Side-chain replacements in a nanobody designed against TusA

The starting design is a 123-residue nanobody that is modelled with its three binding loops, CDR1, CDR2 and CDR3, set against helices and an adjoining loop of the sulfurtransferase TusA from Actinomycetes. Nothing here rests on measurement: all structures and outcomes are predicted. Residues are numbered sequentially along each chain, not by an antibody scheme.

Target sequence: MTGPDEVTRPAAPTAPAEVLDCRGQRCPLPVIGLARRLPELPVGAVLRVLADDPAAAVDIPAWCRMRGQEFVAAHSEGPGYEVRRTH

Starting nanobody: EVQVVESGGGLVQPGGSLRLSCAASGFTSTSEWSFIAWYRQAPGNQHERVAIIFKNGMIAYPDSVKGRFTISRDNAKNTGYLQMNSLKSEDTAVYYCARAVVDEDPLKTYEYWGQGTQVTVSS

Predicted structure:
Amino acid sequence: MTGPDEVTRPAAPTAPAEVLDCRGQRCPLPVIGLARRLPELPVGAVLRVLADDPAAAVDIPAWCRMRGQEFVAAHSEGPGYEVRRTH
Amino acid sequence: EVQVVESGGGLVQPGGSLRLSCAASGFTSTSEWSFIAWYRQAPGNQHERVAIIFKNGMIAYPDSVKGRFTISRDNAKNTGYLQMNSLKSEDTAVYYCARAVVDEDPLKTYEYWGQGTQVTVSS
Repeated sequence: MTGPDEVTRPAAPTAPAEVLDCRGQRCPLPVIGLARRLPELPVGAVLRVLADDPAAAVDIPAWCRMRGQEFVAAHSEGPGYEVRRTH
Repeated sequence: EVQVVESGGGLVQPGGSLRLSCAASGFTSTSEWSFIAWYRQAPGNQHERVAIIFKNGMIAYPDSVKGRFTISRDNAKNTGYLQMNSLKSEDTAVYYCARAVVDEDPLKTYEYWGQGTQVTVSS
């Protein structure tokens, strides 16, 4: 039986597979970019979306709920939102 | 040529309701990401996006209006609507409708705005 450390740790915030830079764009443009790019990544991959429009904090989680994707994090020190492709 | 026209604004007492309409002509888009959005701006304030609806059915509202405002669209009439209930004095603003043509590249989205319709909530 393998040790539990590889299986039991929450998925560490791995470096995202890609960063999508949408800074300077008005919402909803960042969520449209997210929706087009995420299916191009492997299932399980994390996409970090950079967006500075405050509406992104509403739109990106709403999109994740609509599409059944995982909203991983919003980084408080920067304009990043991390979304994991689950399917 | 795309034209966007808002209507339905006016003077209303607190607690009242208004329904705004956003009609477009010359506007065609097949993208599921085309959208209708409502913004408002009061004097001295930044624009606030108060509702958005995409052709694919995604809808979003900020907390300031959630539960009171409802956005909808009638694709056959190329028209969007904003039902505003339980209006408060802080809802007083010029309301603008924005429509978008979304390119195959989402970074090449063209937004079209109307001239705005005044909503005043005052006793």

The starting interface is mostly nonpolar. Binder F35, I52 and F54 gather around target P28, while binder W33, F35 and V102 meet target I32. W33 also reaches target A35 and W63, and binder M58 lies against target D59, A62, W63 and M66. In the binder framework, R49 forms a salt bridge with target D59, and Y39 hydrogen bonds to the backbone of target C27. Target R36 receives a backbone hydrogen bond from binder E104 and touches binder P106. Each variant is made from, and compared with, the best design so far, called the parent sequence. Replacements are always in the binder.

The first variant is N56->D, in CDR2, where the asparagine only grazes target M66. Given this replacement, the model expects essentially unaltered binding, and the parent sequence stays. The variant cannot be placed on the target with confidence, so no contacts are available to explain the result.

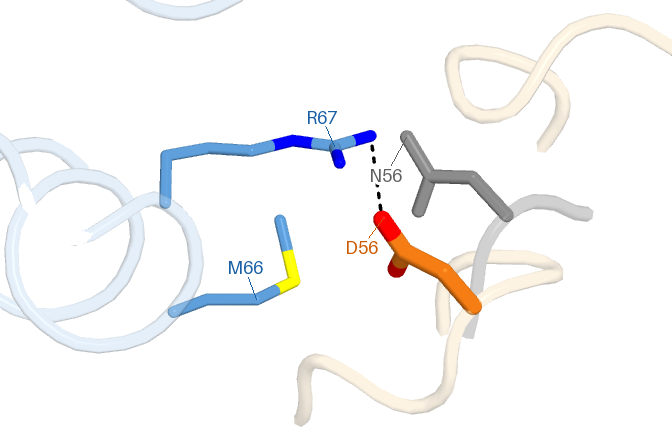
N56->D near target M66 and R67, with the old side chain in gray, the new one in orange and target residues in blue. The close-ups each come from a single predicted structure, whose polar contacts are dashed; the text counts only contacts that most of the models share.

The next variant pairs M58->Y in CDR2 with D103->W in CDR3. The methionine contacts target D59, A62, W63 and M66, whereas the aspartate hardly reaches target R36. The pair is predicted to disfavor complex formation and is dropped. No reliable pose emerges. Tyrosine may fit poorly where flexible methionine lay, but the bulky tryptophan could also be responsible.

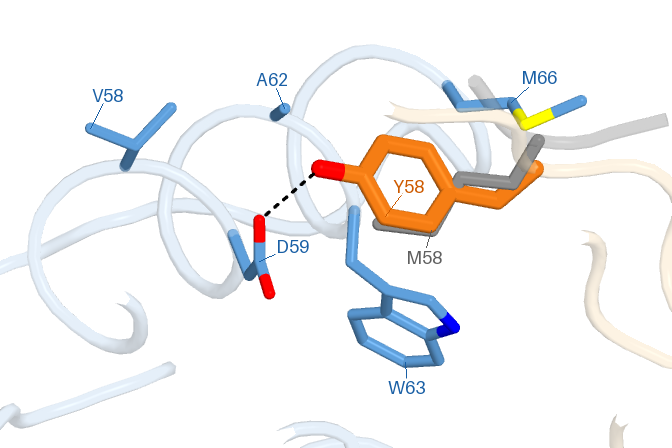
M58->Y among target V58, D59, A62, W63 and M66.

N56->I returns to the asparagine at the fringe of target M66. Benchmarked against the parent sequence, this variant ranks far higher for predicted binding and becomes the new parent. I56 packs against target M66, and elsewhere binder E111 gains a salt bridge with target R26. Because the replacement is made alone, the gain belongs to it. A hydrocarbon side chain probably suits the nonpolar methionine better than an amide, which prefers to stay hydrated.

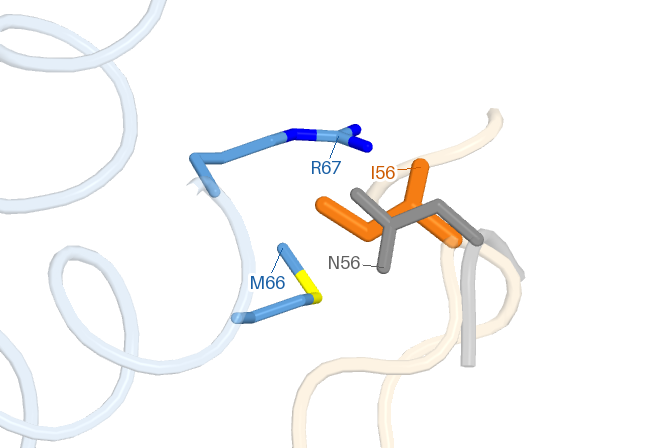
N56->I beside target M66 and R67.

S34->D, M58->I and K108->E are made together. S34 in CDR1 and K108 in CDR3 have no lasting contact with the target, while M58 now touches target V31 as well as its earlier partners. Predicted affinity shows no real departure from the parent sequence, which is retained. I58 keeps target A62, W63 and M66 but loses V31 and D59. Binder L107 picks up target L29 and I32, while the salt bridge to target R26 disappears. Such gains and losses may roughly cancel.

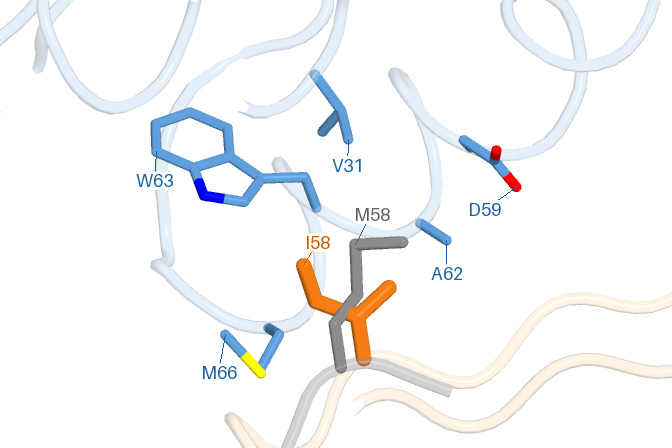
M58->I with target V31, D59, A62, W63 and M66.

Within CDR2, F54->L, I56->D and M58->F change residues that rest, respectively, on target P28, on target M66 and on the patch around target W63. This variant is predicted to bind less strongly and is set aside. The pose shifts, with L54 touching target P28 and I32 and F58 keeping the methionine's partners. D56 forms a salt bridge with target R67 and hydrogen bonds with R67 and W63. These polar contacts may not repay the cost of stripping water from a carboxylate, although the decline cannot be assigned to one replacement.

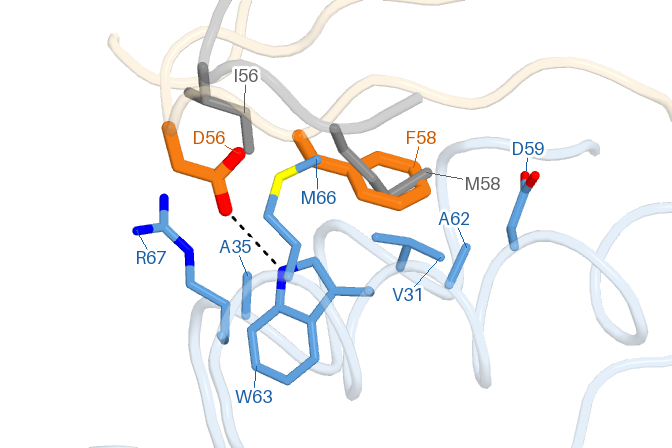
M58->F and I56->D with target V31, A35, D59, A62, W63, M66 and R67.

Another variant combines Y61->F in CDR2 with V102->T in CDR3. The tyrosine brushes target V58, and the valine sits against target P28 and L29. The result is a predicted loss of affinity, so neither is kept. F61 remains peripheral, while T102 gives up the valine's packing and makes a backbone hydrogen bond with target R36. Making position 102 polar near a nonpolar surface is a plausible cause, but removal of the tyrosine hydroxyl cannot be excluded.

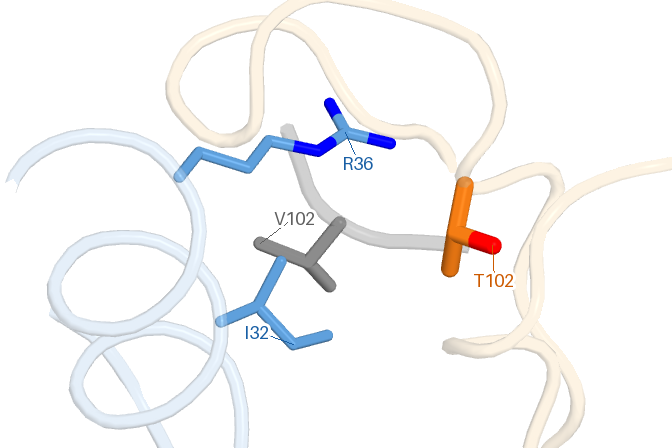
V102->T near target I32 and R36, with the old binder laid onto the new pose.

F54->L is next paired with T109->I in CDR3. The phenylalanine lies on target P28, and the threonine makes only glancing contact with target R26. Given these replacements, the model expects improved binding, and both enter the parent sequence. I109 settles on target L29, and binder L107 reaches target L29 and I32. L54 has no stable contact in this pose, though binder I52 now meets target P28. Better nonpolar cover of L29 is a reasonable explanation, but neither replacement is tested alone.

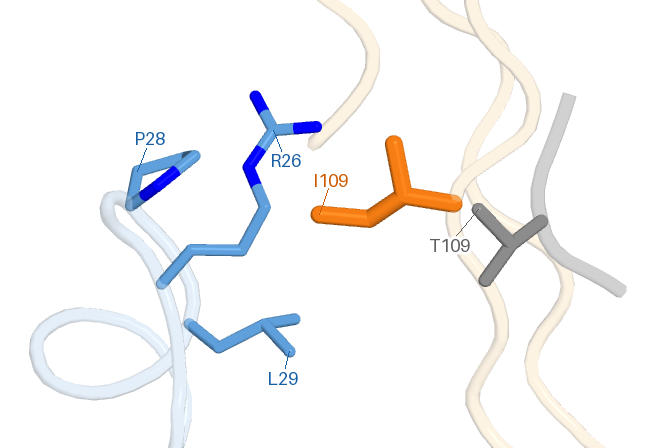
T109->I with target R26, P28 and L29.

I56->D and M58->F now accompany P106->R in CDR3. I56 touches target M66, M58 occupies the patch around target W63, and P106 has no persistent partner in this parent. The combination is expected to leave complex formation about the same and is not adopted. D56 pairs with target R67, F58 keeps all the methionine's contacts except target V31, and R106 finds no partner. The salt bridge may offset the lost packing on M66, so aspartate at position 56 is not necessarily harmful.

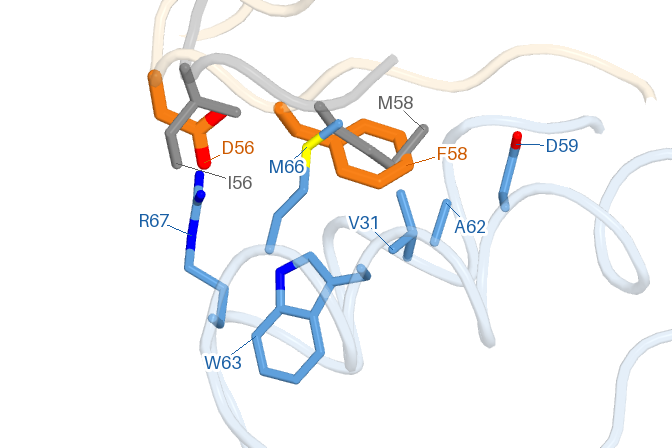
M58->F and I56->D among target V31, D59, A62, W63, M66 and R67.

K55->N in CDR2 is combined with A100->G and P106->R in CDR3. None of the old residues holds a steady contact with the target. Compared with the parent sequence, the variant ranks higher for predicted binding, and all three replacements are carried forward. The new residues make no steady contact either, and binder L107 loses target L29, so the contacts do not explain the gain. A change in loop shape or flexibility is one possibility.

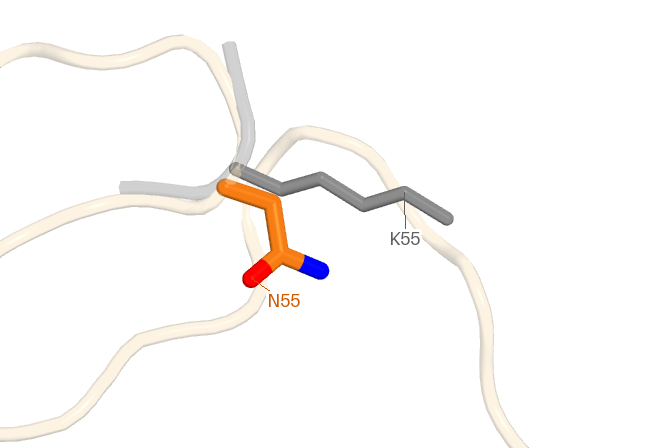
K55->N, with no target residue close enough to be drawn.

E111->D shortens the CDR3 side chain that forms a salt bridge with target R26. Computed affinity stays close to that of the parent sequence, which keeps its glutamate. D111 preserves the bridge, and binder Y39 gains a hydrogen bond to the same arginine. The negative charge seems to matter more here than the exact reach of the side chain.

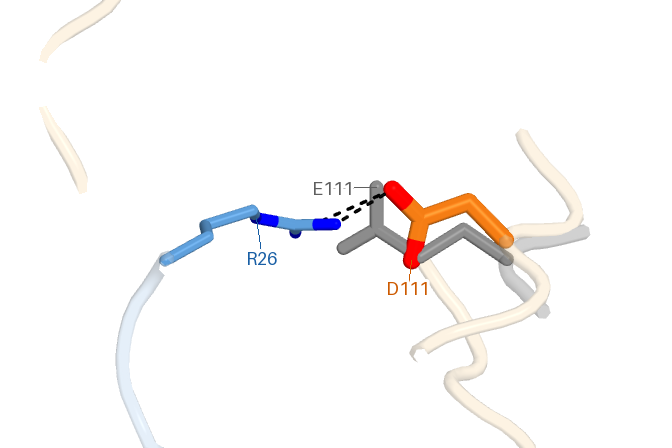
E111->D beside target R26.

F35->S in CDR1 and M58->Y in CDR2 alter separate parts of the interface. The phenylalanine rests on target P28, and the methionine on target D59, A62, W63 and M66. This variant is predicted to bind far less strongly and is discarded. Its pose is too uncertain to interpret. Small, polar serine is unlikely to replace an aromatic ring against proline. Tyrosine at position 58 is also suspect, since both variants carrying it decline and lack a reliable pose, though neither isolates it.

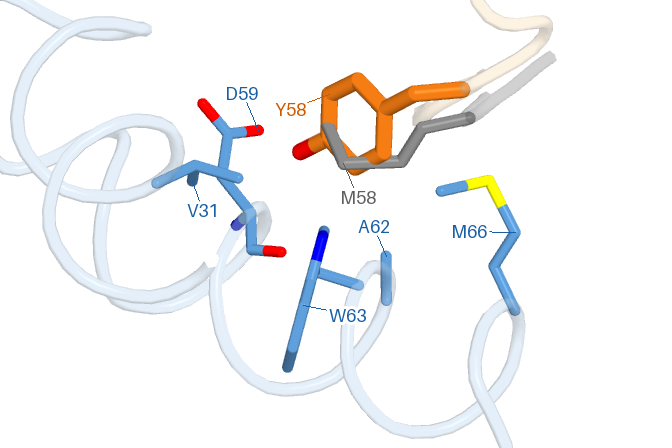
M58->Y with target V31, D59, A62, W63 and M66.

G57->R, I109->L and E111->R come together. The glycine, in CDR2, skims target M66, the isoleucine lies on target L29, and the glutamate pairs with target R26. A loss of affinity is predicted, and the parent sequence stands. R57 stays marginal and L109 still covers L29, but R111 now puts a positive charge against target R26. Turning attraction into repulsion is the likeliest cause, although the other replacements may contribute.

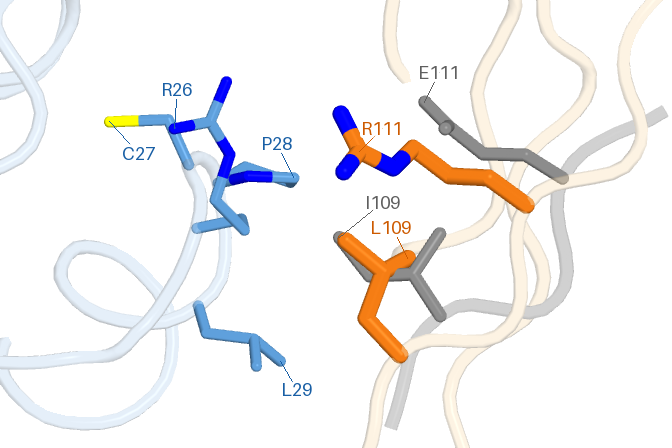
I109->L and E111->R with target R26, C27, P28 and L29.

I52->G removes a CDR2 side chain that packs against target P28. With this single replacement, the model expects diminished binding, so isoleucine is retained. G52 has no stable contact with the target, and a new contact between binder V102 and target P28 apparently fails to compensate. The isoleucine probably helps bury the proline, and glycine may also loosen the binder's backbone.

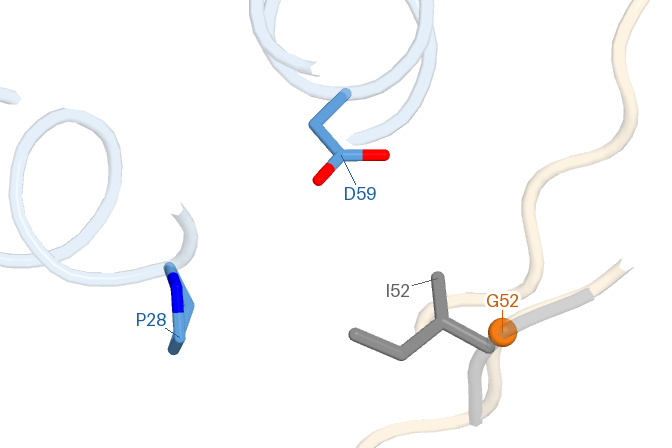
I52->G near target P28 and D59.

L54->I, M58->F and I109->V each exchange one nonpolar side chain for another. In the current parent, L54 touches target P28, M58 the patch around target W63, and I109 target L29. Together they are predicted to have little effect on complex formation, and none is kept. Each new residue retains its predecessor's partners. Binder I52 and I56 lose contacts while V102 and L107 gain some, which suggests that the nonpolar surface can accommodate modest changes of shape.

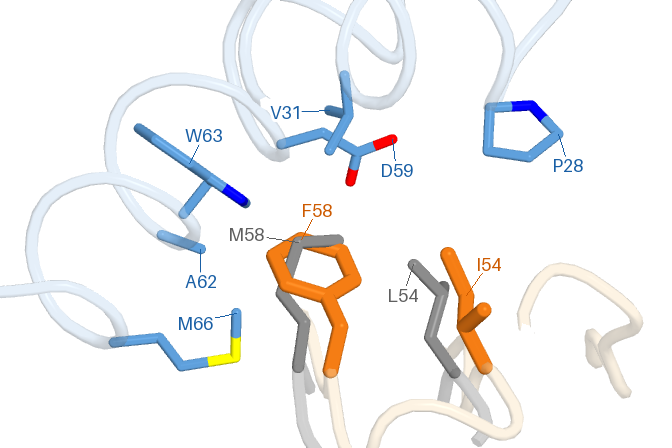
M58->F and L54->I with target P28, V31, D59, A62, W63 and M66.

W33->F puts a smaller aromatic ring in CDR1, where tryptophan lies across target V31, I32 and A35. Set against the parent sequence, the variant ranks about equally for predicted binding, and tryptophan stays. F33 reaches the same target residues, so a single ring appears sufficient for this face of the helix.

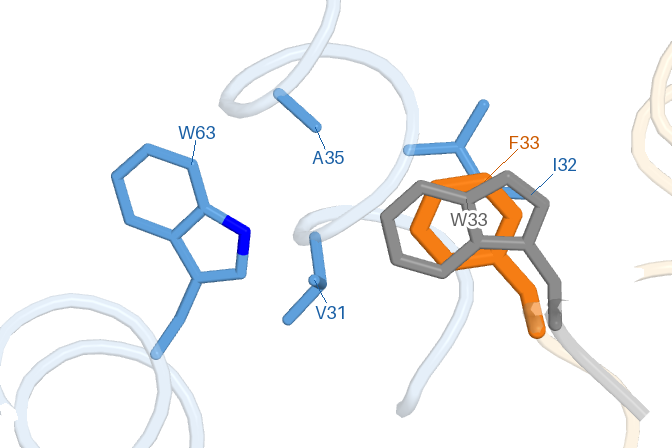
W33->F with target V31, I32, A35 and W63.

M58->F is then made alone, at the methionine that contacts target D59, A62, W63 and M66. Modelled affinity is essentially level with the parent sequence, which is unchanged. F58 keeps those partners and adds target V31, but binder W33 loses V31 and binder I56 loses target M66. The ring seems to redistribute packing among its neighbors without a net benefit.

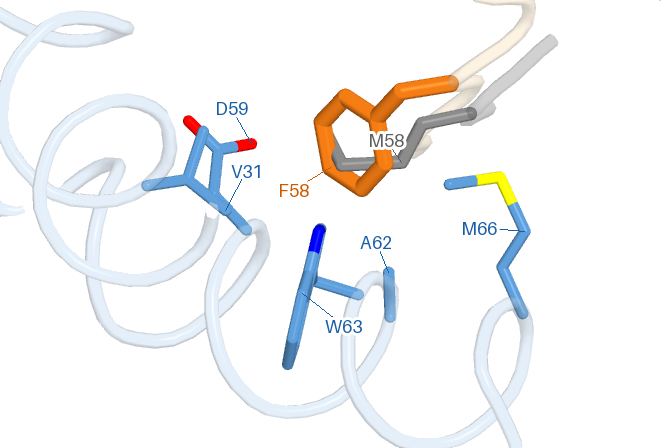
M58->F among target V31, D59, A62, W63 and M66.

W33->V, V102->W and E111->Q change CDR1 and CDR3 together. W33 covers target V31, I32 and A35, V102 lightly touches target L29 and I32, and E111 pairs with target R26. The variant is expected to bind far less strongly and is rejected. V33 reaches only I32, and neither W102 nor Q111 holds a steady contact. Binder I56 loses target M66, although binder E32 gains a salt bridge with target R36. Reduced cover of the helix and loss of the R26 pairing plausibly both contribute, but the three effects cannot be separated.

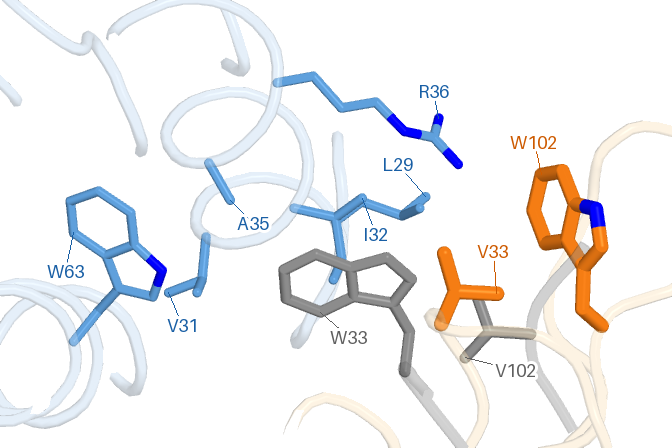
W33->V and V102->W with target L29, V31, I32, A35, R36 and W63.

The best design overall carries F54->L, K55->N, N56->I, A100->G, P106->R and T109->I. It ranks far above the starting design for predicted binding, and its interface is modelled with confidence.

Final nanobody: EVQVVESGGGLVQPGGSLRLSCAASGFTSTSEWSFIAWYRQAPGNQHERVAIILNIGMIAYPDSVKGRFTISRDNAKNTGYLQMNSLKSEDTAVYYCARGVVDEDRLKIYEYWGQGTQVTVSS

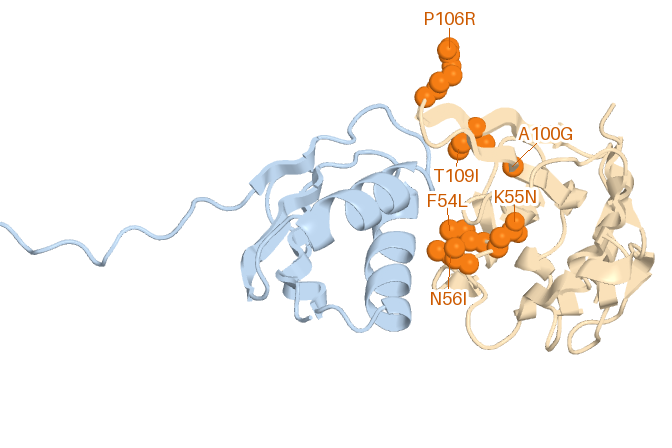
The whole final complex, with the target in pale blue, the binder in pale orange and the side chains that differ from the start as orange spheres.

Against this target, the predictions favor a broad nonpolar surface supported by complementary charges. The clearest predicted gain comes from isoleucine in place of asparagine at binder position 56, against target M66. Methionine or phenylalanine at position 58 suits the patch around target W63, and tryptophan or phenylalanine at position 33 covers target V31, I32 and A35. Binder F35, I52 and L54 enclose target P28, and a branched nonpolar residue at position 109 meets target L29. Either acidic residue at position 111 pairs with target R26. The salt bridge from binder R49 to target D59 and the backbone hydrogen bond from binder E104 to target R36 also appear in the final interface, though no variant tests them.

The predictions argue against removing the side chain at binder position 52. With less certainty, because these replacements come in combinations, they also disfavor small residues at 33 or 35, tyrosine at 58, threonine or tryptophan at 102, and a neutral or positive residue at 111. They favor keeping the target's nonpolar residues covered and its R26 paired with a negative charge.